Nanobody variants against 7,8-dihydroneopterin aldolase

The target was 7,8-dihydroneopterin aldolase: MDKIVLKGMRFYGYHGCLPEETKNGQPFYIDAVLYLDLSNAGQSDLLSDTVDYSQVYGLIHEIVEQRIYRLIERLAAVIADQLMLQFPFSGVDITVHKPQAPVGGSCDDVYVFVERRKV

The starting nanobody, numbered sequentially rather than by an antibody scheme, was: EVQLVESGGGVVQPGGSLRLSCAASGFIFSKKIMYWYRQAAGIERELIASILKNGTTFYVDSVKGRFTISRDNSENTMYLQMNSLRAEDTGLYYCATIVNIDGLAEYVWGQGTLVTVSS

The two are predicted to dock like this:
């Protein structure tokens, strides 16, 4: 299935349950896999036959840096739902990484994965 | 206090045009993504257009090419130019934004302005 991938988008956000998280912030990384049929753009070489990646980035940027949620599960769901709503994707896979999550021990990364598909 | 006030709705024949306005106060308008939603009778509200702080616009397919969203940051006002109106465009039109209330992102809505397209 054809897809566009935006991998490793780094943002600074204030999501979390702890006061120091909402006060000090931390880095969050977003991976987005965007499912759409690329055959028309692949044949026509026309920008109007595909989705502008900078618009996708701009929407994700606004959500991650301008909004505050307690849970990265909620953040991921909001990103996925907004992309499905505003773009003609047949589906999206969204991963939200919170590598500095306060898990009480050593852990290389904490992330959530959500997916949305049109029926 | 965050307030959004819509205006410009009315009765119009098919093929006609209307221009809606959304006057905003109580937040830094120039920093916010702004939304137009529409609600037909008996149906839940649907997003129809959005505009990012940098002017990037998104439209759902049903209004693309007919509706134009814009913003005037000096007047704290968002607009929706609606051309080639159809009977299915009848409904209550809301502007919306998301602000952090008590440190969490929440939707804020206007009261809505009614658009009726009838012959």
């Amino acid at each position: 299935m054809d897809k566009i991938v935006l991998k490793g988008m780094r943002f600074y956000g204030y999501h979390g349950c702890l006061p120091e998280e909402t006060k000090n912030g931390q880095p969050f990384y977003i991976d987005a896999v965007l499912y759409l049929d690329l055959s028309n753009a692949g044949q026509s070489d026309l920008l109007s036959d595909t989705v502008d990646y900078s618009q996708v980035y701009g929407l994700i940027h606004e959500i991650v840096e301008q909004r505050i949620y307690r849970l990265i599960e909620r953040l991921a769901a909001v990103i996925a739902d907004q992309l499905m709503l505003q773009f003609p994707f047949s589906g999206v896979d969204i991963t939200v990484h919170k590598p500095q999550a306060p898990v009480g021990g050593s852990c290389d990364d904490v992330y959530v994965f959500v997916e949305r598909r049109k029926v | 206090e965050v307030q959004l006030v819509e205006s410009g709705g009315g009765v119009v024949q098919p093929g006609g045009s209307l221009r809606l306005s959304c006057a905003a106060s109580g937040f830094i308008f120039s920093k916010k993504i702004m939304y137009w939603y529409r609600q037909a009778a008996g149906i839940e509200r649907e997003l129809i257009a959005s505009i990012l702080k940098n002017g990037t616009t998104f439209y759902v397919d049903s209004v693309k090419g007919r509706f134009t969203i814009s913003r005037d940051n000096s007047e704290n006002t968002m607009y929706l130019q609606m051309n080639s109106l159809r009977a299915e465009d009848t409904g209550l039109y809301y502007c919306a934004t998301i602000v952090n209330i008590d440190g969490l992102a929440e939707y804020v809505w206007g009261q809505g302005t009614l658009v009726t397209v009838s012959s």

Every structure and every effect on binding described here was computed by prediction, and none was measured.

The first design changed N to L at position 100, in the nanobody's CDR3, and was predicted to bind far worse than the start, which served as the reference. N100 had hydrogen-bonded to the backbone of target Q66 and I68 and rested against I68. With leucine, no reliable binding pose emerged. Leucine is similar in size but has no amide, so the missing hydrogen bonds were the likely cause.

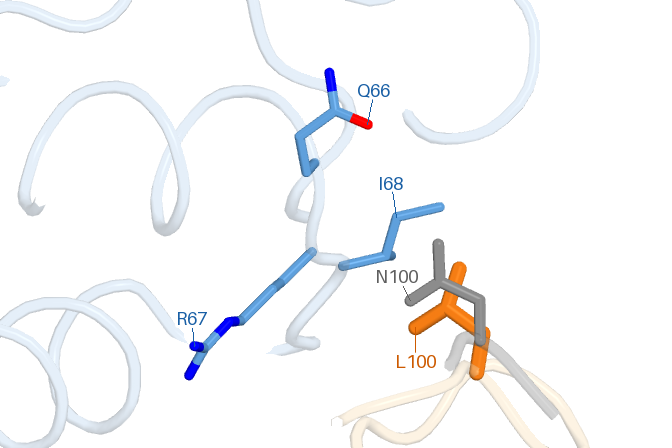
N to L at position 100, overlaid on the reference pose, with the old side chain gray, the new one orange and target Q66, R67 and I68 blue. Each close-up shows one of several predicted models, with close polar atoms joined by dashes; the description keeps to bonds found in a majority of the models.

Changing A to V at position 105, also in CDR3, made predicted binding much weaker. A105 had nestled against target R67 and Y69 while its backbone hydrogen-bonded to that of target I68. The variant could not be placed with confidence, perhaps because a branched side chain would push the backbones apart.

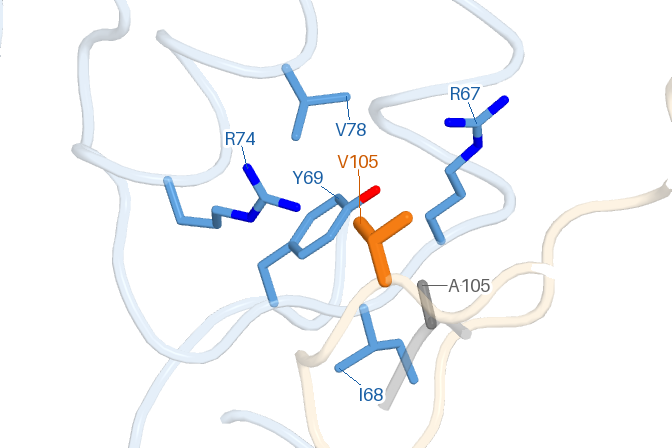
A to V at position 105, overlaid on the reference pose near target R67, I68 and Y69.

In CDR2, L to V at position 52 underperformed badly in silico. L52 had lain against target G58, where the lack of a side chain leaves the helix surface exposed. The shorter valine may have been unable to reach it, though the new pose was too uncertain to tell.

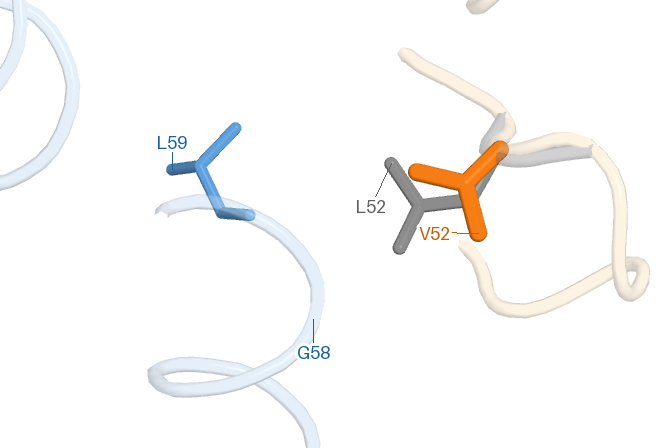
L to V at position 52, overlaid on the reference pose beside target G58 and L59.

With I to V at position 98, in CDR3, the modelled interface improved, and this design became the reference. Both side chains leaned on target R67, but nanobody Y35 and Y107 now formed hydrogen bonds to target Q82. Removing a methyl group may have let these tyrosines settle closer while preserving the nonpolar contact.

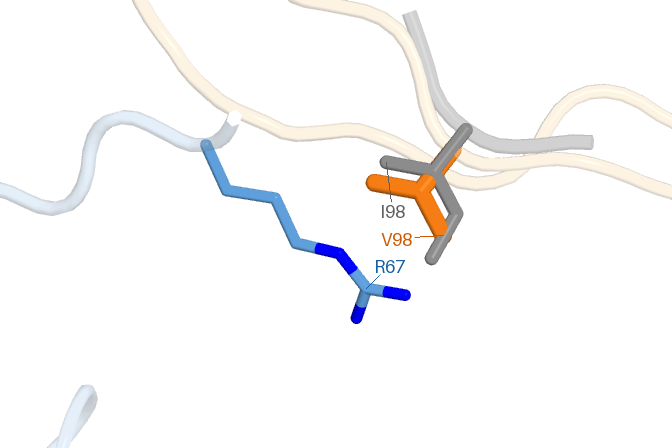
I to V at position 98, with target R67.

Taking the same site from V to D at position 98 was predicted to diminish binding sharply, and left no dependable pose. Aspartate might seem a natural partner for target R67, but arginine also offers a long stem to pack against. Valine and isoleucine probably suited that surface, whereas a carboxylate would be costly to bury.

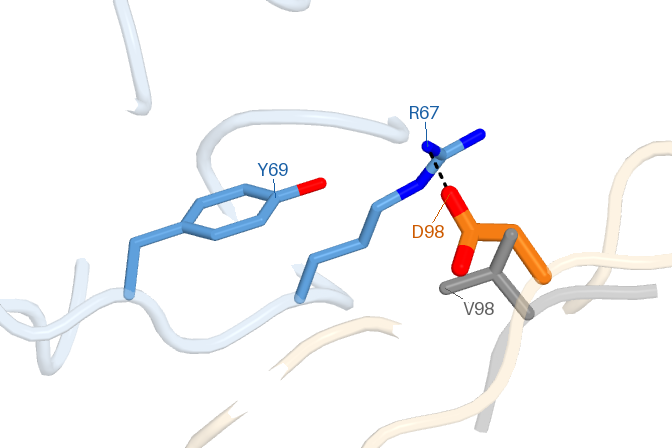
V to D at position 98, with target R67 and Y69.

The CDR3 substitution L to I at position 104 left predicted binding about the same and was not kept. Leucine had touched target Y69 and R70, while isoleucine retained only R70, suggesting that this position's contact with Y69 was dispensable.

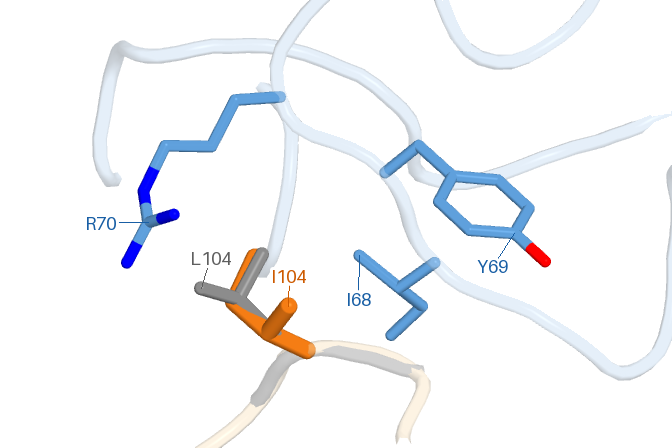
L to I at position 104, with target I68, Y69 and R70.

With S to L at position 50, in CDR2, the modelled interface deteriorated severely. The serine hydroxyl had hydrogen-bonded to target Q86, and the leucine variant found no convincing placement. Leucine both removes that hydroxyl and adds bulk, and either could have contributed.

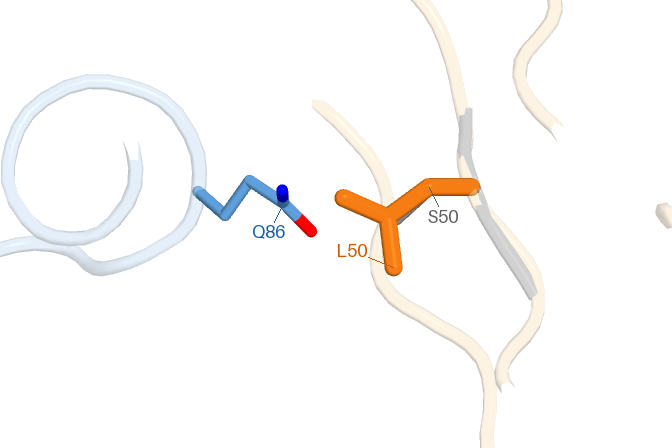
S to L at position 50, overlaid on the reference pose next to target Q86.

A design with L to W at position 104 performed about as well in silico as the reference, which stayed in place. Tryptophan kept leucine's contacts with target Y69 and R70 and also reached T22 and I68. There appeared to be room for a large ring, but the broader contact brought no clear benefit.

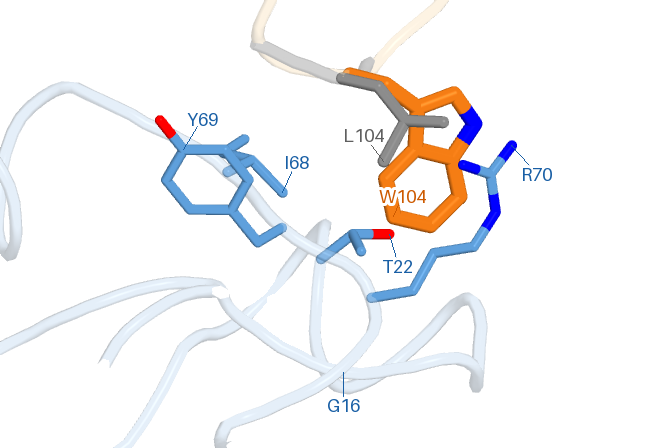
L to W at position 104, with target T22, I68, Y69 and R70.

Combining N to D at position 100 with L to K at position 104 gave far weaker predicted binding and no trustworthy pose. Aspartate cannot donate hydrogen bonds to the backbone of target Q66 and I68 as asparagine can, and lysine would bring a positive charge to where leucine had met target R70. Both were plausible causes, and this design could not separate them.

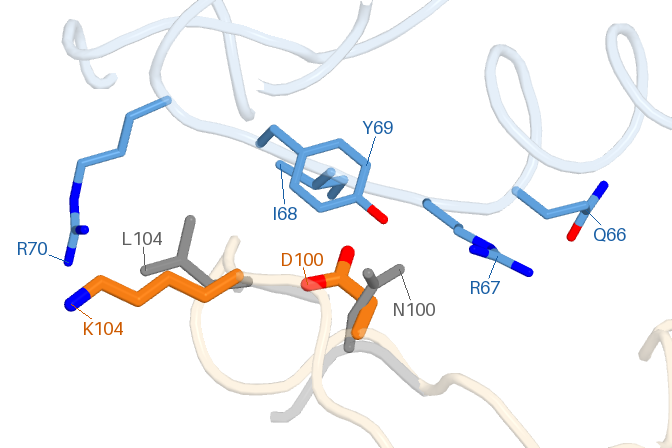
N to D at position 100 and L to K at position 104, overlaid on the reference pose along target Q66 to R70.

The CDR3 substitution Y to D at position 107 was predicted to boost binding, and it joined V98 in the reference. The tyrosine's hydrogen bond to target Q82 disappeared, and aspartate made no lasting contact of its own. Elsewhere, nanobody Y35 now pressed against Q82, and the backbone of nanobody K53 hydrogen-bonded to target E62. The benefit therefore seemed indirect, perhaps a small shift in how the nanobody sat.

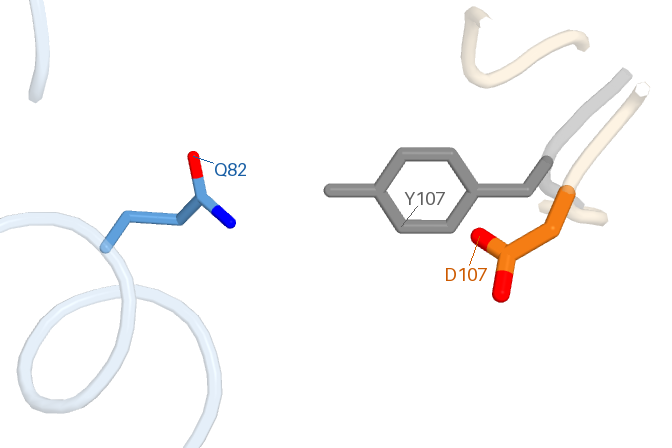
Y to D at position 107, with target Q82.

A design with F to T at position 58, in CDR2, was predicted to bind worse. The ring's packing against target Q86 gave way to a hydrogen bond with the same residue, and nanobody K53 lost its backbone bond to target E62. A small polar group was apparently a poor trade for nonpolar surface.

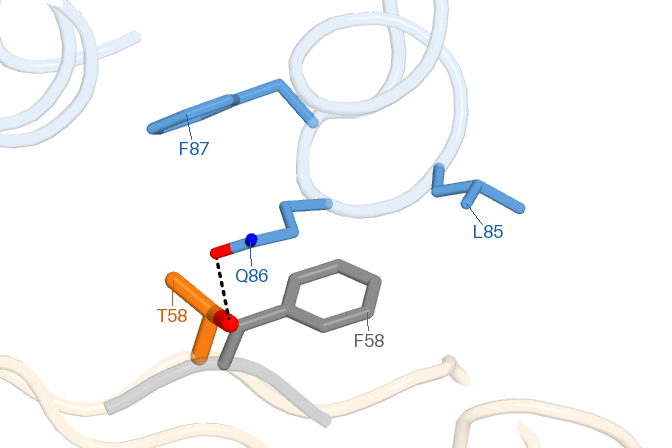
F to T at position 58, with target L85, Q86 and F87.

Changing S to G at position 50 weakened predicted binding greatly. Glycine offered nothing in place of the hydrogen bond to target Q86. Nanobody Y35 also stopped packing against target Q82, and nanobody K53 lost its bond to target E62. Since a larger and a smaller residue had both fared poorly, the serine hydroxyl itself probably mattered.

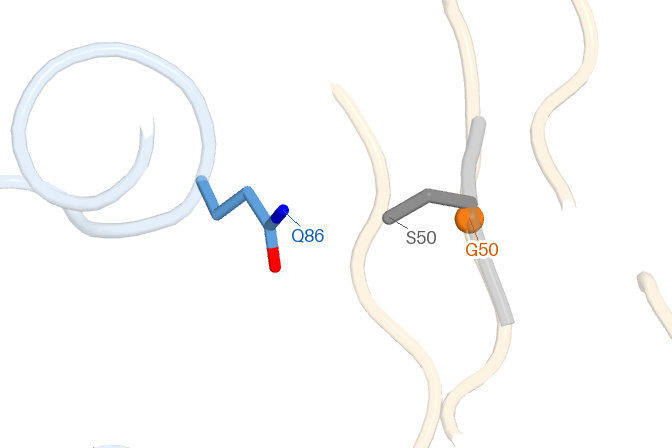
S to G at position 50, with target Q86.

In CDR1, Y to F at position 35 made the modelled interface deteriorate markedly. Tyrosine had hydrogen-bonded to target R67 and Q82, whereas phenylalanine only grazed those residues and Q86. Nanobody K53 also lost its packing against target E62. The two side chains differ by just a hydroxyl, which pointed to that group as an anchor.

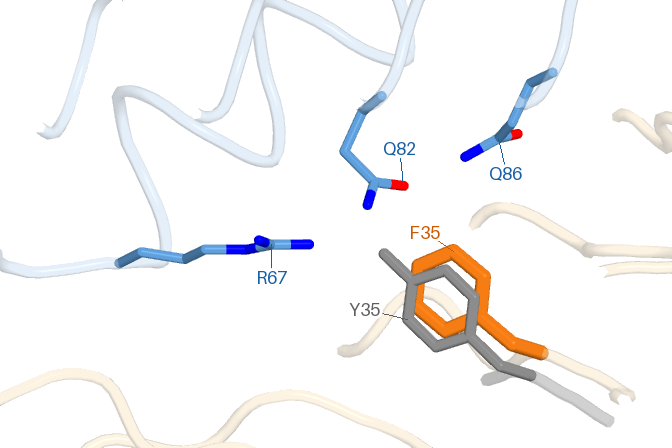
Y to F at position 35, with target R67, Q82 and Q86.

With F to M at position 58, predicted binding was essentially unchanged, and the reference kept phenylalanine. Methionine preserved the contact with target Q86 and added F87, so a flexible nonpolar chain seemed an adequate stand-in for the ring.

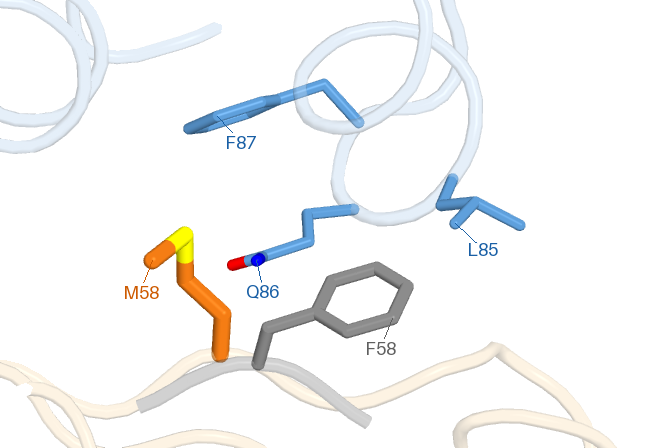
F to M at position 58, with target L85, Q86 and F87.

The design with F to I at position 58 outperformed the reference in silico and replaced it. Where phenylalanine had rested on target Q86, isoleucine engaged Q55, Q86 and F87, and the backbone of nanobody T57 gained a hydrogen bond to target Q55. The compact, branched shape may have drawn this part of CDR2 toward Q55 in a way methionine had not.

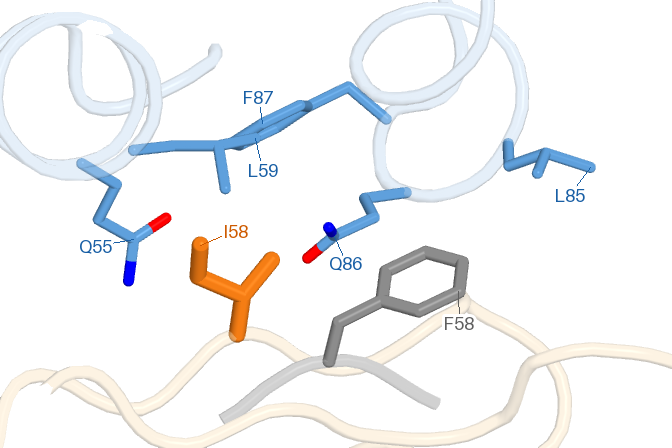
F to I at position 58, with target Q55, Q86 and F87.

Changing N to W at position 100 was predicted to diminish binding drastically, with no well-defined complex. The bulky ring probably could not reproduce asparagine's close hydrogen bonding to the backbone of target Q66 and I68. As with leucine, hydrophobic surface seemed no replacement for the amide.

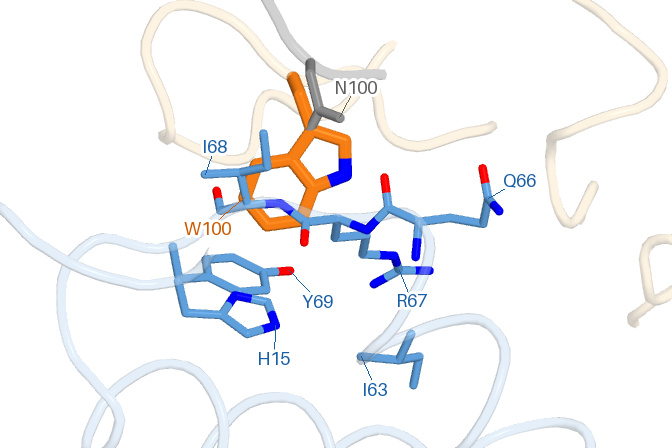
N to W at position 100, overlaid on the reference pose near target Q66, R67 and I68.

A design with I to Y at position 58 was predicted to bind much worse. Tyrosine still touched target Q86 and hydrogen-bonded to the backbone of L85, but gave up Q55 and F87. Nanobody T57 lost its bond to target Q55, and nanobody L52 its contact with target E62. Accommodating the long, polar-tipped ring may have displaced CDR2.

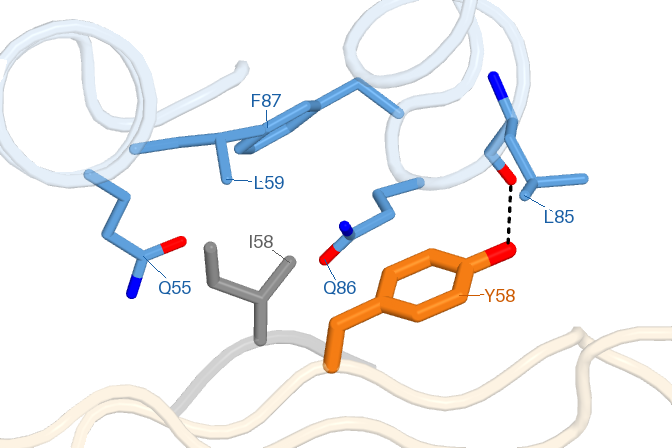
I to Y at position 58, with target Q55, L85, Q86 and F87.

Pairing N to S at position 54 with G to I at position 103 made predicted binding stronger, and both entered the reference. In CDR2, N54 had only brushed target E62, while S54 hydrogen-bonded to it through its backbone. In CDR3, G103 had scarcely reached target I68, while I103 lay against both T22 and I68. Either the new bond or the added packing could have helped, as neither substitution was tested alone.

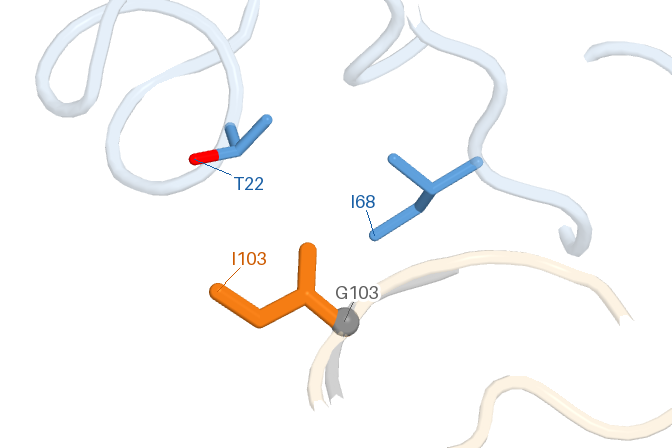
G to I at position 103, with target T22 and I68.

Combining L to T at position 52 with N to K at position 100 underperformed the reference by a wide margin in silico, and the pose became uncertain. L52 had covered target G58, L59 and E62, and N100 had bonded to the backbone of target Q66 and I68. Threonine may have been too short and polar, or lysine too long and charged, but their effects could not be told apart.

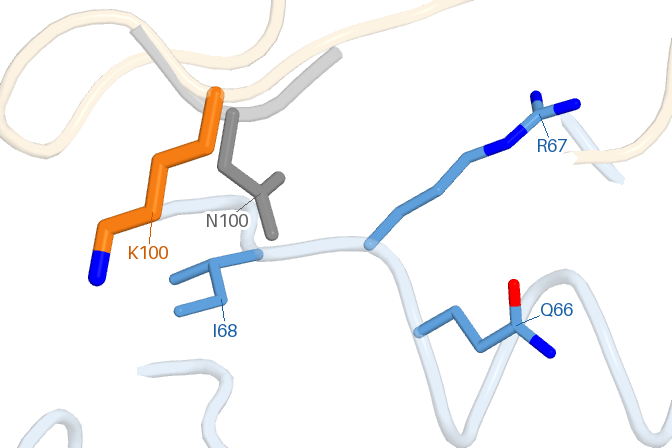
N to K at position 100, overlaid on the reference pose beside target Q66, R67 and I68.

The best design overall carried S54, I58, V98, I103 and D107. It had a confidently modelled interface and was predicted to bind far better than the start. Its sequence was: EVQLVESGGGVVQPGGSLRLSCAASGFIFSKKIMYWYRQAAGIERELIASILKSGTTIYVDSVKGRFTISRDNSENTMYLQMNSLRAEDTGLYYCATVVNIDILAEDVWGQGTLVTVSS

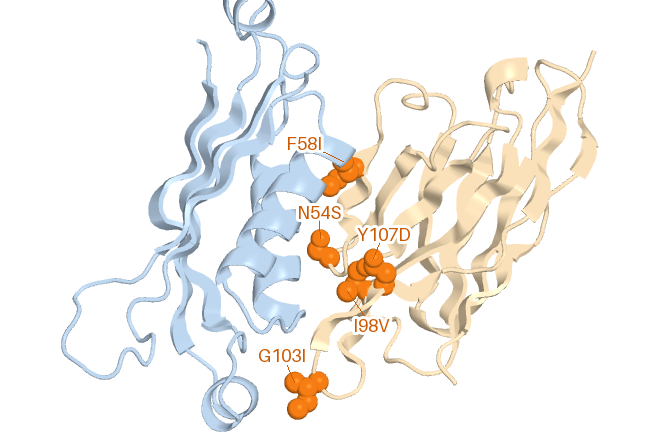
The whole final complex, with the target pale blue, the nanobody pale orange and the side chains that differ from the start as orange spheres.

Along the target's Q66 to R70 stretch, the predictions favored a CDR3 that hydrogen-bonded to the backbone, using an asparagine amide at nanobody position 100 and a small alanine at 105. They also favored a compact, nonpolar valine at 98 against target R67. Nanobody position 104 accepted leucine, isoleucine or tryptophan, and at 107 aspartate was preferred to tyrosine despite making no stable contact.

Against the target's helices, the predictions favored hydroxyls on nanobody Y35 and S50, facing target Q82 and Q86 respectively, with Y35 also bonding to target R67. Nonpolar packing came from leucine at 52, over target G58 and L59, and isoleucine at 58, against target Q55, Q86 and F87. Serine at 54 and isoleucine at 103 were supported only as a pair. The changes to avoid, by these predictions, were removing the polar groups at 35, 50 or 100, enlarging 105, shortening 52, putting a negative charge at 98 and placing a hydroxyl-bearing side chain at 58.